The target was an HMA domain-containing protein, or possibly one domain of it, and the binder was an antibody Fv. The site comprised helical surface, adjoining loops and a little strand, with acidic residues lying among nonpolar ones. All structures and binding effects described here were computed, and none was measured.

Target sequence: MTSHRYEFRIAGHLAPSTREAFEGMTVRDAPPETVVRGTVVDDAHLHGVLALIQDLGLQVVAVQRVED

Starting Fv: VH: EVQLVESGGGLVQPGGSLRLSCATSGFIFRVFYMSWVRQPPGKALEWLGFIRSKAMGYTTEYSASVKGRFSISRDNSQSILYLQMNTLRAEDSATYYCARSGFFHSPMTYWGQGTSVTVSS VL: DIVMTQSPSSLAVSAGEKVTMSCKSSQSLRTSDSDIYLLAWYQQKPGQSPKLLIYWASRRYSGVPDRFTGSGSGTDFTLTINGVQAEDLAVYYCKQDLNGPTFGGGTKLELK

Structure prediction before any mutation:
Amino acid sequence: MTSHRYEFRIAGHLAPSTREAFEGMTVRDAPPETVVRGTVVDDAHLHGVLALIQDLGLQVVAVQRVED
Amino acid sequence: EVQLVESGGGLVQPGGSLRLSCATSGFIFRVFYMSWVRQPPGKALEWLGFIRSKAMGYTTEYSASVKGRFSISRDNSQSILYLQMNTLRAEDSATYYCARSGFFHSPMTYWGQGTSVTVSS
Amino acid sequence: DIVMTQSPSSLAVSAGEKVTMSCKSSQSLRTSDSDIYLLAWYQQKPGQSPKLLIYWASRRYSGVPDRFTGSGSGTDFTLTINGVQAEDLAVYYCKQDLNGPTFGGGTKLELK
């Protein structure tokens, strides 16, 4: 997998401590969702972000590669 | 506010054992990798190992210098990281830091203040 | 292990000067699927624990003054301080994050 910017749309609002867990990524409100966006350097990194989301008990609405 | 506080350092004889603790607060402990790093007096930093997050099964990795003698564990209910050091040698004398790491290829973004270990006969 | 070599081991400069220090790795720090280099820089002031300055070779960590610049690629990396201030007196360490993290030997910065 090539390095690309990714957008993770997450159901609901994220508390500050939960937002803080997304190191190196931008977290913004987009009700009824929260959008987490940043650079993903390889497949292991992508899987790590998805595992983090699962470990926090969050629901992924969509994952998209985005340009910047 | 993220806090990491090491404790349990002290004077120990060669061949002895010591367990260090790192009490953490201000973040969701279970989702982070946690590292131990040491620094002998006047010398460079040396990474010792880490323990992975809950999602990664809490597996560990160690540097060659300590593999087989040191083990890292975590208590997620209390948000405490541990370093068990066995078969201590004089060259293990150092300040020991815990640090919060991200989940993969992450830098160490937060460090504790360190606890001193002296191995002396 | 990936060996990290820093140079010089120490240097002294006057306040306001530009400082450049080198970090070289024994193998490329490029991720297999990107042009990102997994190299971090840490600052350790006397009597303090290290603090992150730069990650992925060139990205400043939050709160780090813009006088600190990371650059480089492949195996050759540079930390530059443009306009050194008194509070920048420290030892600077590079660290690779590709496989089993390893630190360089450090560069000690002193003011004349």
């Amino acid at each position: 997998m090539t390095s690309h910017r990714y957008e993770f749309r997450i159901a609901g609002h994220l508390a500050p401590s939960t937002r803080e867990a997304f190191e190196g990524m931008t977290v913004r409100d987009a009700p009824p969702e929260t959008v987490v966006r940043g650079t993903v350097v390889d497949d292991a990194h992508l899987h790590g972000v998805l595992a983090l989301i699962q470990d926090l008990g969050l629901q992924v609405v969509a994952v998209q590669r985005v340009e910047d | 506010e993220v806090q990491l506080v090491e404790s349990g350092g002290g004077l120990v004889q060669p061949g002895g054992s010591l367990r260090l603790s790192c009490a953490t607060s201000g973040f969701i402990f279970r989702v982070f990798y946690m590292s131990w790093v040491r620094q002998p007096p006047g010398k460079a930093l040396e990474w010792l190992g880490f323990i992975r997050s809950k999602a990664m099964g809490y597996t560990t990795e160690y540097s060659a210098s300590v593999k087989g003698r040191f083990s890292i564990s975590r208590d997620n209910s209390q948000s405490i990281l541990y370093l068990q050091m066995n078969t201590l040698r004089a060259e293990d004398s150092a300040t020991y830091y815990c640090a919060r790491s991200g989940f993969f290829h992450s830098p160490m973004t937060y460090w504790g203040q360190g606890t001193s270990v002296t191995v002396s006969s | 292990d990936i060996v990290m070599t820093q140079s010089p081991s120490s240097l002294a400069v006057s306040a306001g000067e530009k400082v450049t220090m080198s970090c070289k790795s024994s193998q490329s720090l490029r991720t297999s699927d990107s042009d990102i280099y997994l190299l971090a820089w840490y600052q350790q002031k006397p009597g303090q624990s290290p603090k992150l300055l730069i990650y992925w070779a060139s990205r400043r960590y939050s709160g780090v003054p813009d006088r600190f610049t990371g650059s480089g690629s492949g195996t050759d990396f540079t930390l530059t301080i443009n306009g050194v201030q008194a509070e920048d007196l420290a030892v600077y360490y590079c660290k690779q994050d590709l496989n089993g993290p390893t630190f360089g030997g450090g560069t000690k910065l002193e003011l004349k």

Residues are numbered sequentially along each chain. H: and L: mark the heavy and light chains, and target residues have no prefix. Each mutant was made from, and compared with, the template, meaning the best design up to that point.

## Mutant 1

With H:V31H, H:F104H and L:D33I, the modelled interface deteriorated sharply. In the starting Fv, H:Val31 of CDR-H1 lay against Leu52, Asp55 and Leu56, H:Phe104 of CDR-H3 against Ala44, and L:Asp33 of CDR-L1 against Asp42, near the like charge of Asp43. The mutant could not be placed reliably. Polar histidines may have suited the nonpolar contacts poorly, outweighing any relief of charge repulsion.

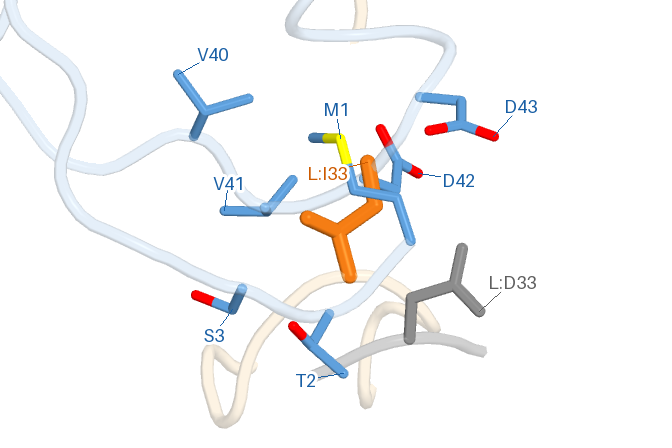
L:D33I, overlaid on the template's pose near Val41, Asp42 and Asp43, with the old side chain gray, the new one orange and target residues blue. In every panel, a dashed line is a polar contact in that particular model; the text counts only contacts that most of the models share.

## Mutant 2

H:G102L and H:H105I, both in CDR-H3, improved the modelled interface. Leucine packed against Glu23, which glycine had only grazed. Isoleucine exchanged the histidine's hydrogen bond to Asp42 for packing on Val41 and His45. Although H:Phe103 lost contact with Leu52, the added nonpolar surface apparently more than compensated. This mutant became the template.

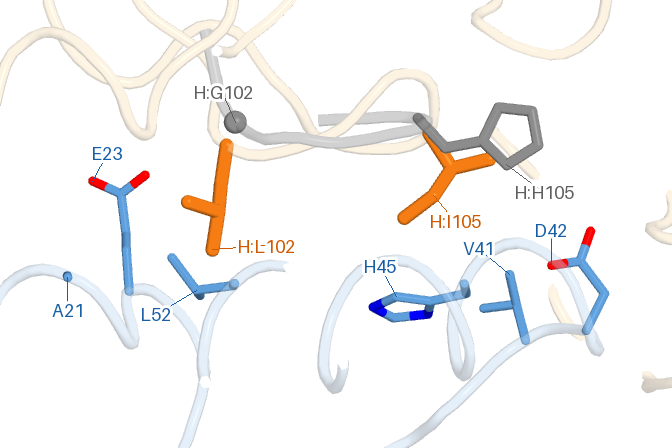
H:G102L and H:H105I with Glu23, Val41, Asp42 and His45.

## Mutant 3

The combination of H:K54R, L:Y61H and L:D97N was expected to be a stronger binder and was carried forward. In CDR-H2, arginine kept the lysine's salt bridge to Asp55, perhaps with better geometry from its broad guanidinium group. Neither light-chain position touched the target steadily, before or after. Elsewhere, H:Leu102 reached Leu52 and H:Ala55 left Ala51. No single mutation could be credited.

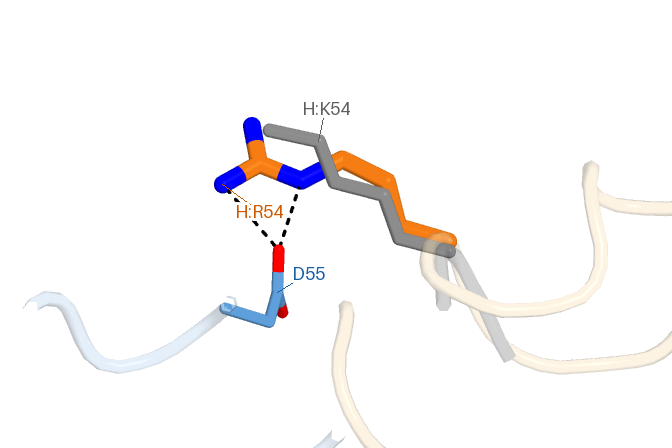
H:K54R beside Asp55.

## Mutant 4

H:F32I, H:R54S and L:R59H gave a much weaker predicted binder. Serine reduced the Asp55 salt bridge to a hydrogen bond. In CDR-L2, histidine lost the hydrogen bond and packing that L:Arg59 had made with Thr39. H:Phe32 had brushed Glu20 and Ala21, whereas isoleucine made no steady contact. The shorter side chains probably lacked the necessary reach.

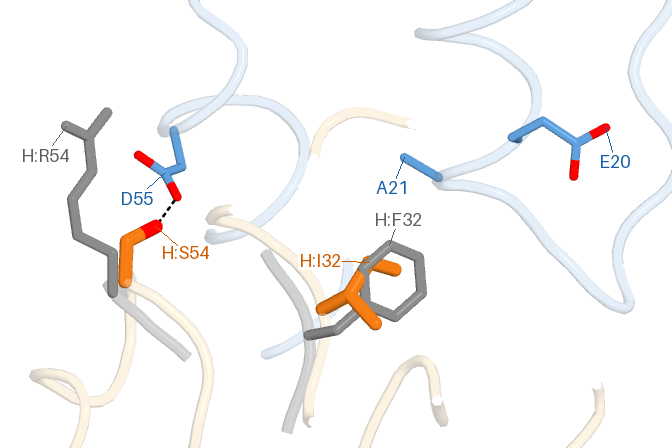
H:R54S and H:F32I with Glu20, Ala21 and Asp55.

## Mutant 5

The modelled interface also deteriorated greatly under H:F32T and L:D35A. Threonine lost the phenylalanine's light touch on Glu20 and Ala21, and alanine lost the aspartate's packing on Thr2. Other contacts shifted in both directions. These modest changes hardly explained the result, though the aromatic ring may have supported the shape of CDR-H1.

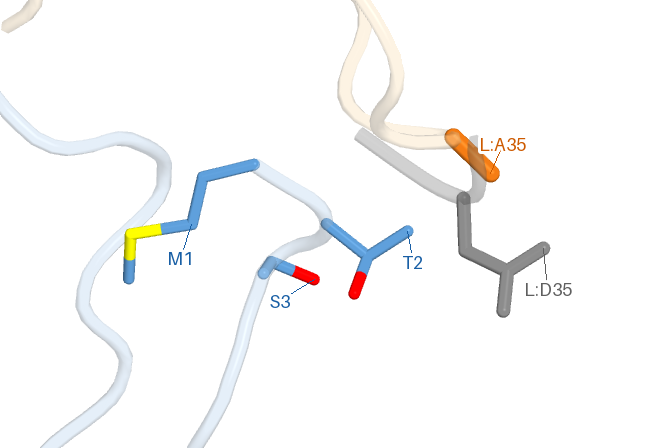
L:D35A near Met1, Thr2 and Ser3.

## Mutant 6

L:D35L, L:I36V and L:W56F were together expected to make a far weaker binder. L:Trp56 in CDR-L2 had spanned Thr39, Val41 and His45, but the smaller phenylalanine reached only Val41. Valine kept Val41 while losing Ser3, and leucine lost Thr2. L:Arg59 also lost its packing on Thr39 and approached the like charge of Arg5. Reduced coverage by the light chain was a plausible cause.

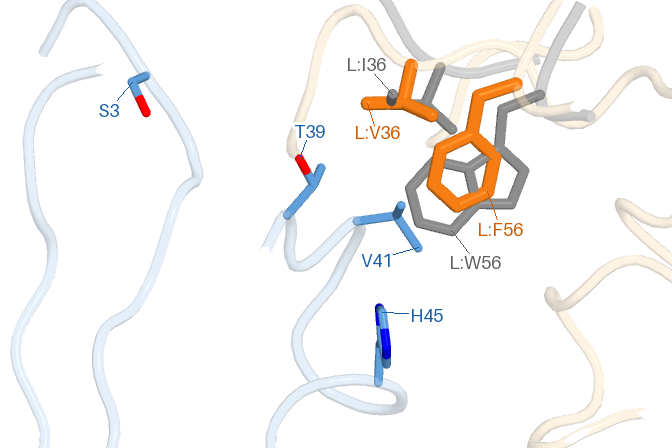
L:I36V and L:W56F with Ser3, Thr39, Val41 and His45.

## Mutant 7

Pairing H:R30S with H:I105Y caused a severe deterioration of the modelled interface. H:Arg30 in CDR-H1 had held Asp55 by both a salt bridge and a hydrogen bond to its backbone, while H:Ile105 had rested on Val41 and His45. No dependable binding arrangement emerged. Serine could not supply the charge, and tyrosine may have been too bulky.

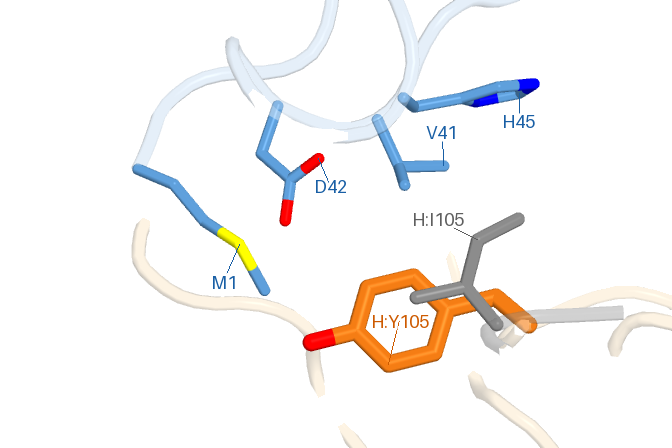
H:I105Y near Val41, Asp42 and His45.

## Mutant 8

With H:F27M and L:T31Y, the modelled interface improved, and both mutations entered the template. In CDR-L1, threonine had scarcely reached Val41. Tyrosine packed on Val41 and Asp42 and hydrogen-bonded to Asp42, a good match of ring and hydroxyl to a mixed surface. H:Met27 only skimmed Glu20, as phenylalanine had, although neighbouring H:Ile28 gained contact with Thr18. The tyrosine seemed the likelier contributor, but it was not tested alone.

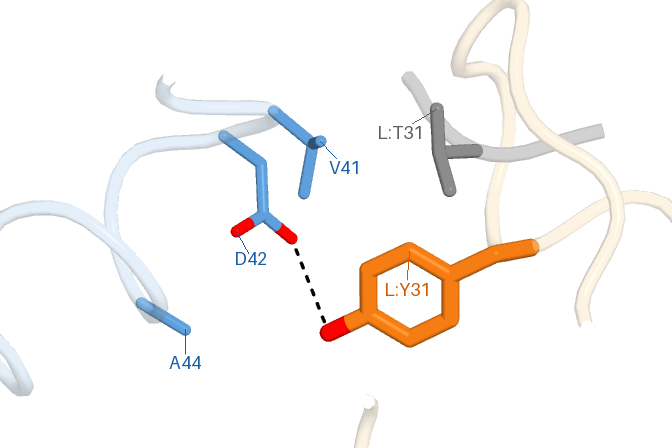
L:T31Y with Val41, Asp42 and Ala44.

## Mutant 9

The mutant carrying H:R30H, H:F103N and H:I105V was predicted to be a much weaker binder. H:Phe103 had covered a helical patch formed by His45, Gly48, Val49 and Leu52, where glycine's lack of a side chain presumably left room for a ring. Asparagine offered little nonpolar surface. The Asp55-binding arginine and the isoleucine on His45 were replaced too, and the model found no reliable placement.

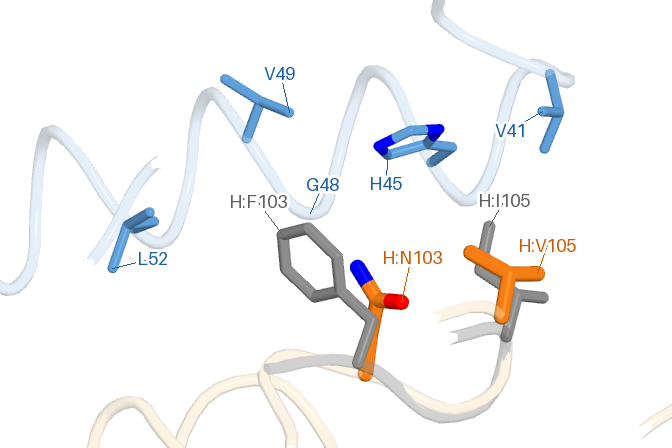
H:F103N and H:I105V with His45, Gly48, Val49 and Leu52.

## Mutant 10

A large deterioration of the modelled interface followed H:F103L, L:Y31T and L:D33M. Leucine retained only Gly48 from the phenylalanine's patch, suggesting that hydrophobicity without the ring's breadth was insufficient. The return to threonine removed the tyrosine's contacts with Val41 and Asp42. Methionine packed on Met1 and Asp42, where aspartate had just brushed Met1, but this evidently did not compensate.

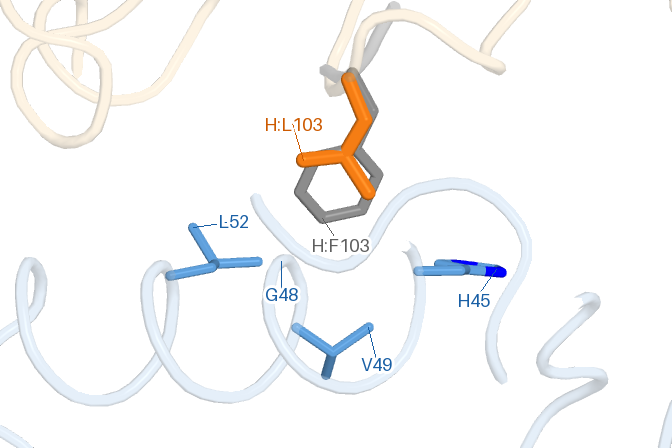
H:F103L with His45, Gly48, Val49 and Leu52.

## Mutant 11

H:F103S, L:D33G and L:Y55K likewise yielded a far weaker predicted binder. Its position on the target was uncertain. L:Asp33 and the framework residue L:Tyr55 had made only glancing contacts, with Met1 and Gly24 respectively. Loss of the ring from the Gly48 patch was therefore the readiest explanation, though effects on the Fv's own structure remained possible.

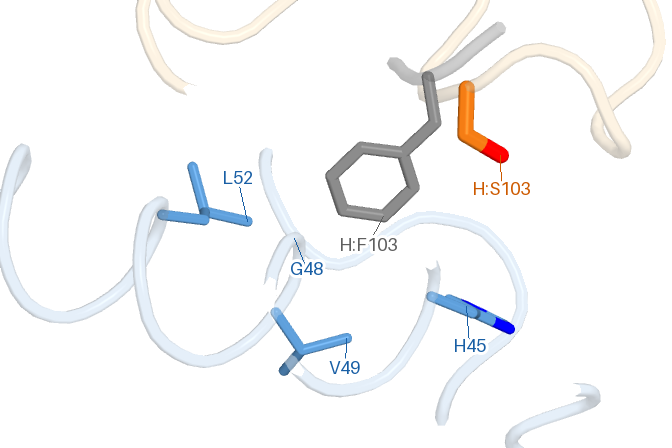
H:F103S near His45, Gly48, Val49 and Leu52.

## Mutant 12

L:Y31R and L:I36V left the modelled interface about as good as before, and the template was retained. Arginine replaced the tyrosine's packing and hydrogen bond with a salt bridge to Asp42, apparently an even trade. Valine packed on Val41 as isoleucine had. Its tolerance here suggested that the other mutations mattered more in mutant 6.

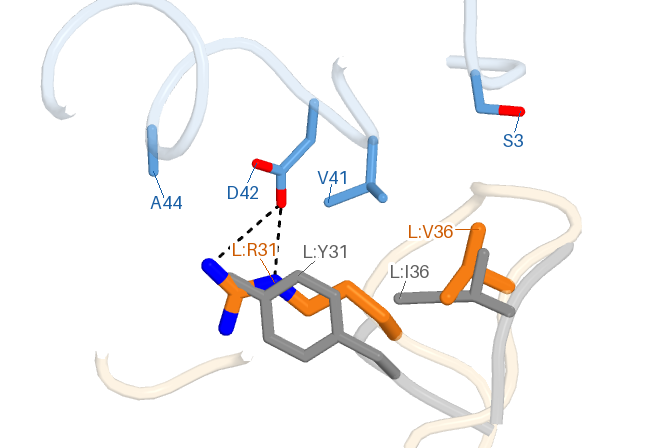
L:Y31R and L:I36V with Val41 and Asp42.

## Mutant 13

Under H:V31M and H:I105T, the modelled interface deteriorated drastically. The compact H:Val31 had fitted against Leu52, Asp55 and Leu56, and H:Ile105 against His45. With no trustworthy model of the new complex, the cause could only be inferred: methionine may have crowded the helix, or the smaller, polar threonine may have packed poorly.

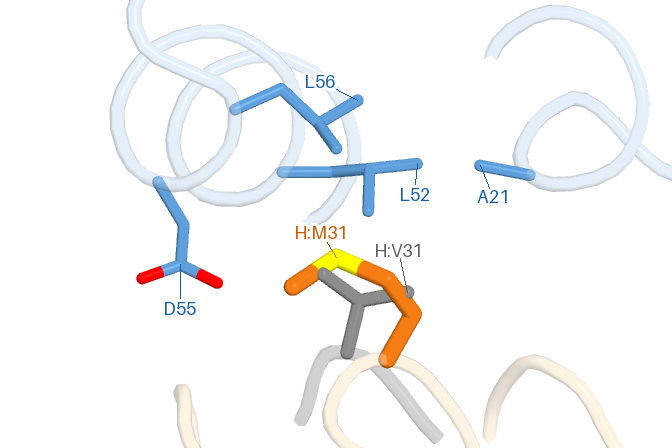
H:V31M near Leu52, Asp55 and Leu56.

## Mutant 14

H:R100D with H:F103V was expected to be a much weaker binder. In CDR-H3, H:Arg100 had formed salt bridges with Glu20 and Glu23, which aspartate would be likely to repel. Valine was probably too small to cover the Gly48 patch. Either change could have accounted for the absence of a well-defined complex.

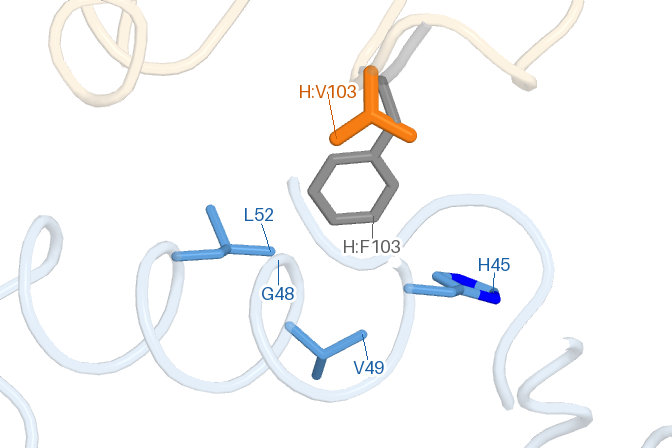
H:F103V, overlaid on the template's pose near His45, Gly48, Val49 and Leu52.

## Mutant 15

After H:T109N and L:D33I, the modelled interface deteriorated heavily. In CDR-H3, asparagine kept the threonine's hydrogen bond to Glu23 but lost its packing there. Isoleucine packed on Met1, which aspartate had only grazed, while H:Ile28 lost Ser17. These small shifts did not clearly account for so large an effect.

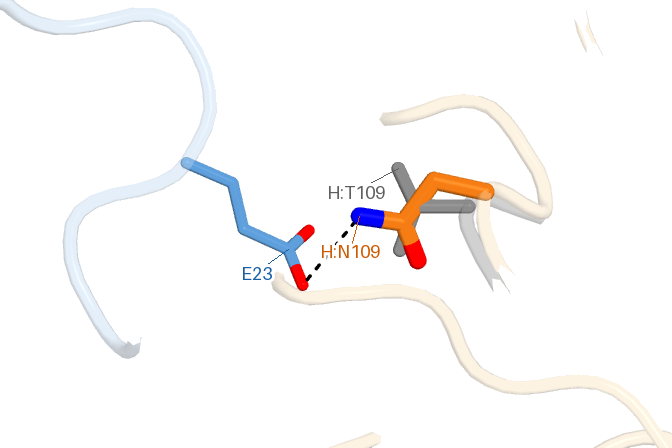
H:T109N beside Glu23.

## Mutant 16

H:A55I, L:R30L and L:Y31R made little difference to predicted binding and were not adopted. In CDR-H2, isoleucine packed on Ala51, Leu52 and Asp55, where alanine had made only faint contact. However, H:Val31 lost Asp55 and H:Phe32 lost Ala21, perhaps cancelling the gain. L:Arg31 again traded the tyrosine's contacts for a salt bridge to Asp42, and neither residue at L:30 engaged the target steadily.

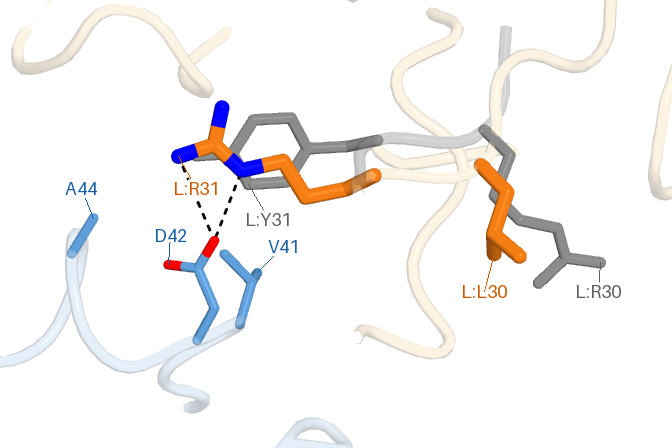
L:Y31R and L:R30L with Val41, Asp42 and Ala44.

## Mutant 17

With H:M27F, H:S106D and L:I36V, predicted binding was essentially unchanged, so the template stood. The restored phenylalanine skimmed Glu20 like methionine, neither residue at H:106 made steady contact, and valine preserved the packing on Val41. Tolerance of the reversion supported the inference that tyrosine had driven the gain in mutant 8.

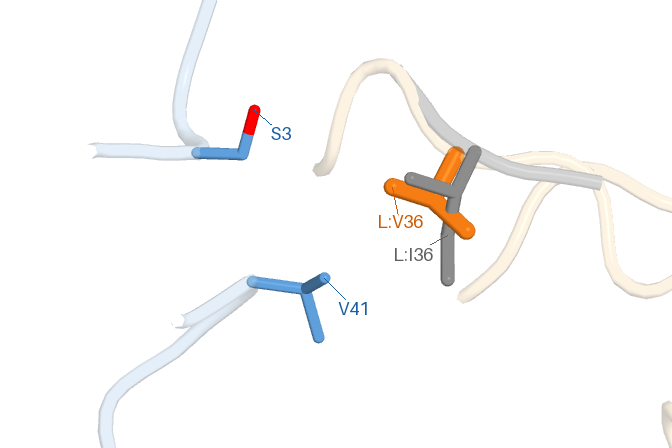
L:I36V with Ser3 and Val41.

## The resulting Fv

The best design was mutant 8, carrying H:F27M, H:K54R, H:G102L, H:H105I, L:T31Y, L:Y61H and L:D97N. Its complex was modelled with confidence, and it was expected to be a far stronger binder than the starting Fv.

Final Fv: VH: EVQLVESGGGLVQPGGSLRLSCATSGMIFRVFYMSWVRQPPGKALEWLGFIRSRAMGYTTEYSASVKGRFSISRDNSQSILYLQMNTLRAEDSATYYCARSLFFISPMTYWGQGTSVTVSS VL: DIVMTQSPSSLAVSAGEKVTMSCKSSQSLRYSDSDIYLLAWYQQKPGQSPKLLIYWASRRHSGVPDRFTGSGSGTDFTLTINGVQAEDLAVYYCKQNLNGPTFGGGTKLELK

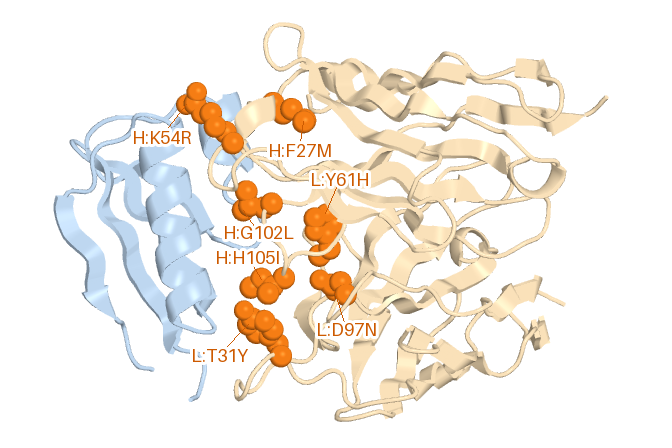
The whole final complex, with the target pale blue, the binder pale orange and side chains that differ from the start as orange spheres.

## What the predictions favored

The predictions favored a nonpolar centre: a broad ring at H:103 over Gly48, leucine at H:102, isoleucine at H:105, and compact H:Val31 beside H:Ile28 against Leu56. Around it they favored polar partners for the target's acids: arginines at H:30 and H:54 for Asp55, H:Arg100 and H:Thr109 for the Glu20 and Glu23 region, and tyrosine or arginine at L:31 for Asp42. L:Trp56 and L:Arg59 covered the Thr39 edge, while isoleucine or valine at L:36 served for Val41.

They argued against shrinking H:Phe103 or L:Trp56, enlarging H:Val31, and removing or reversing the charges facing the acids. Mutants replacing H:Phe32, L:Asp33 or L:Asp35 also fared poorly, despite the modest contacts of those residues. Because mutations always came in combination, each of these preferences remained an inference.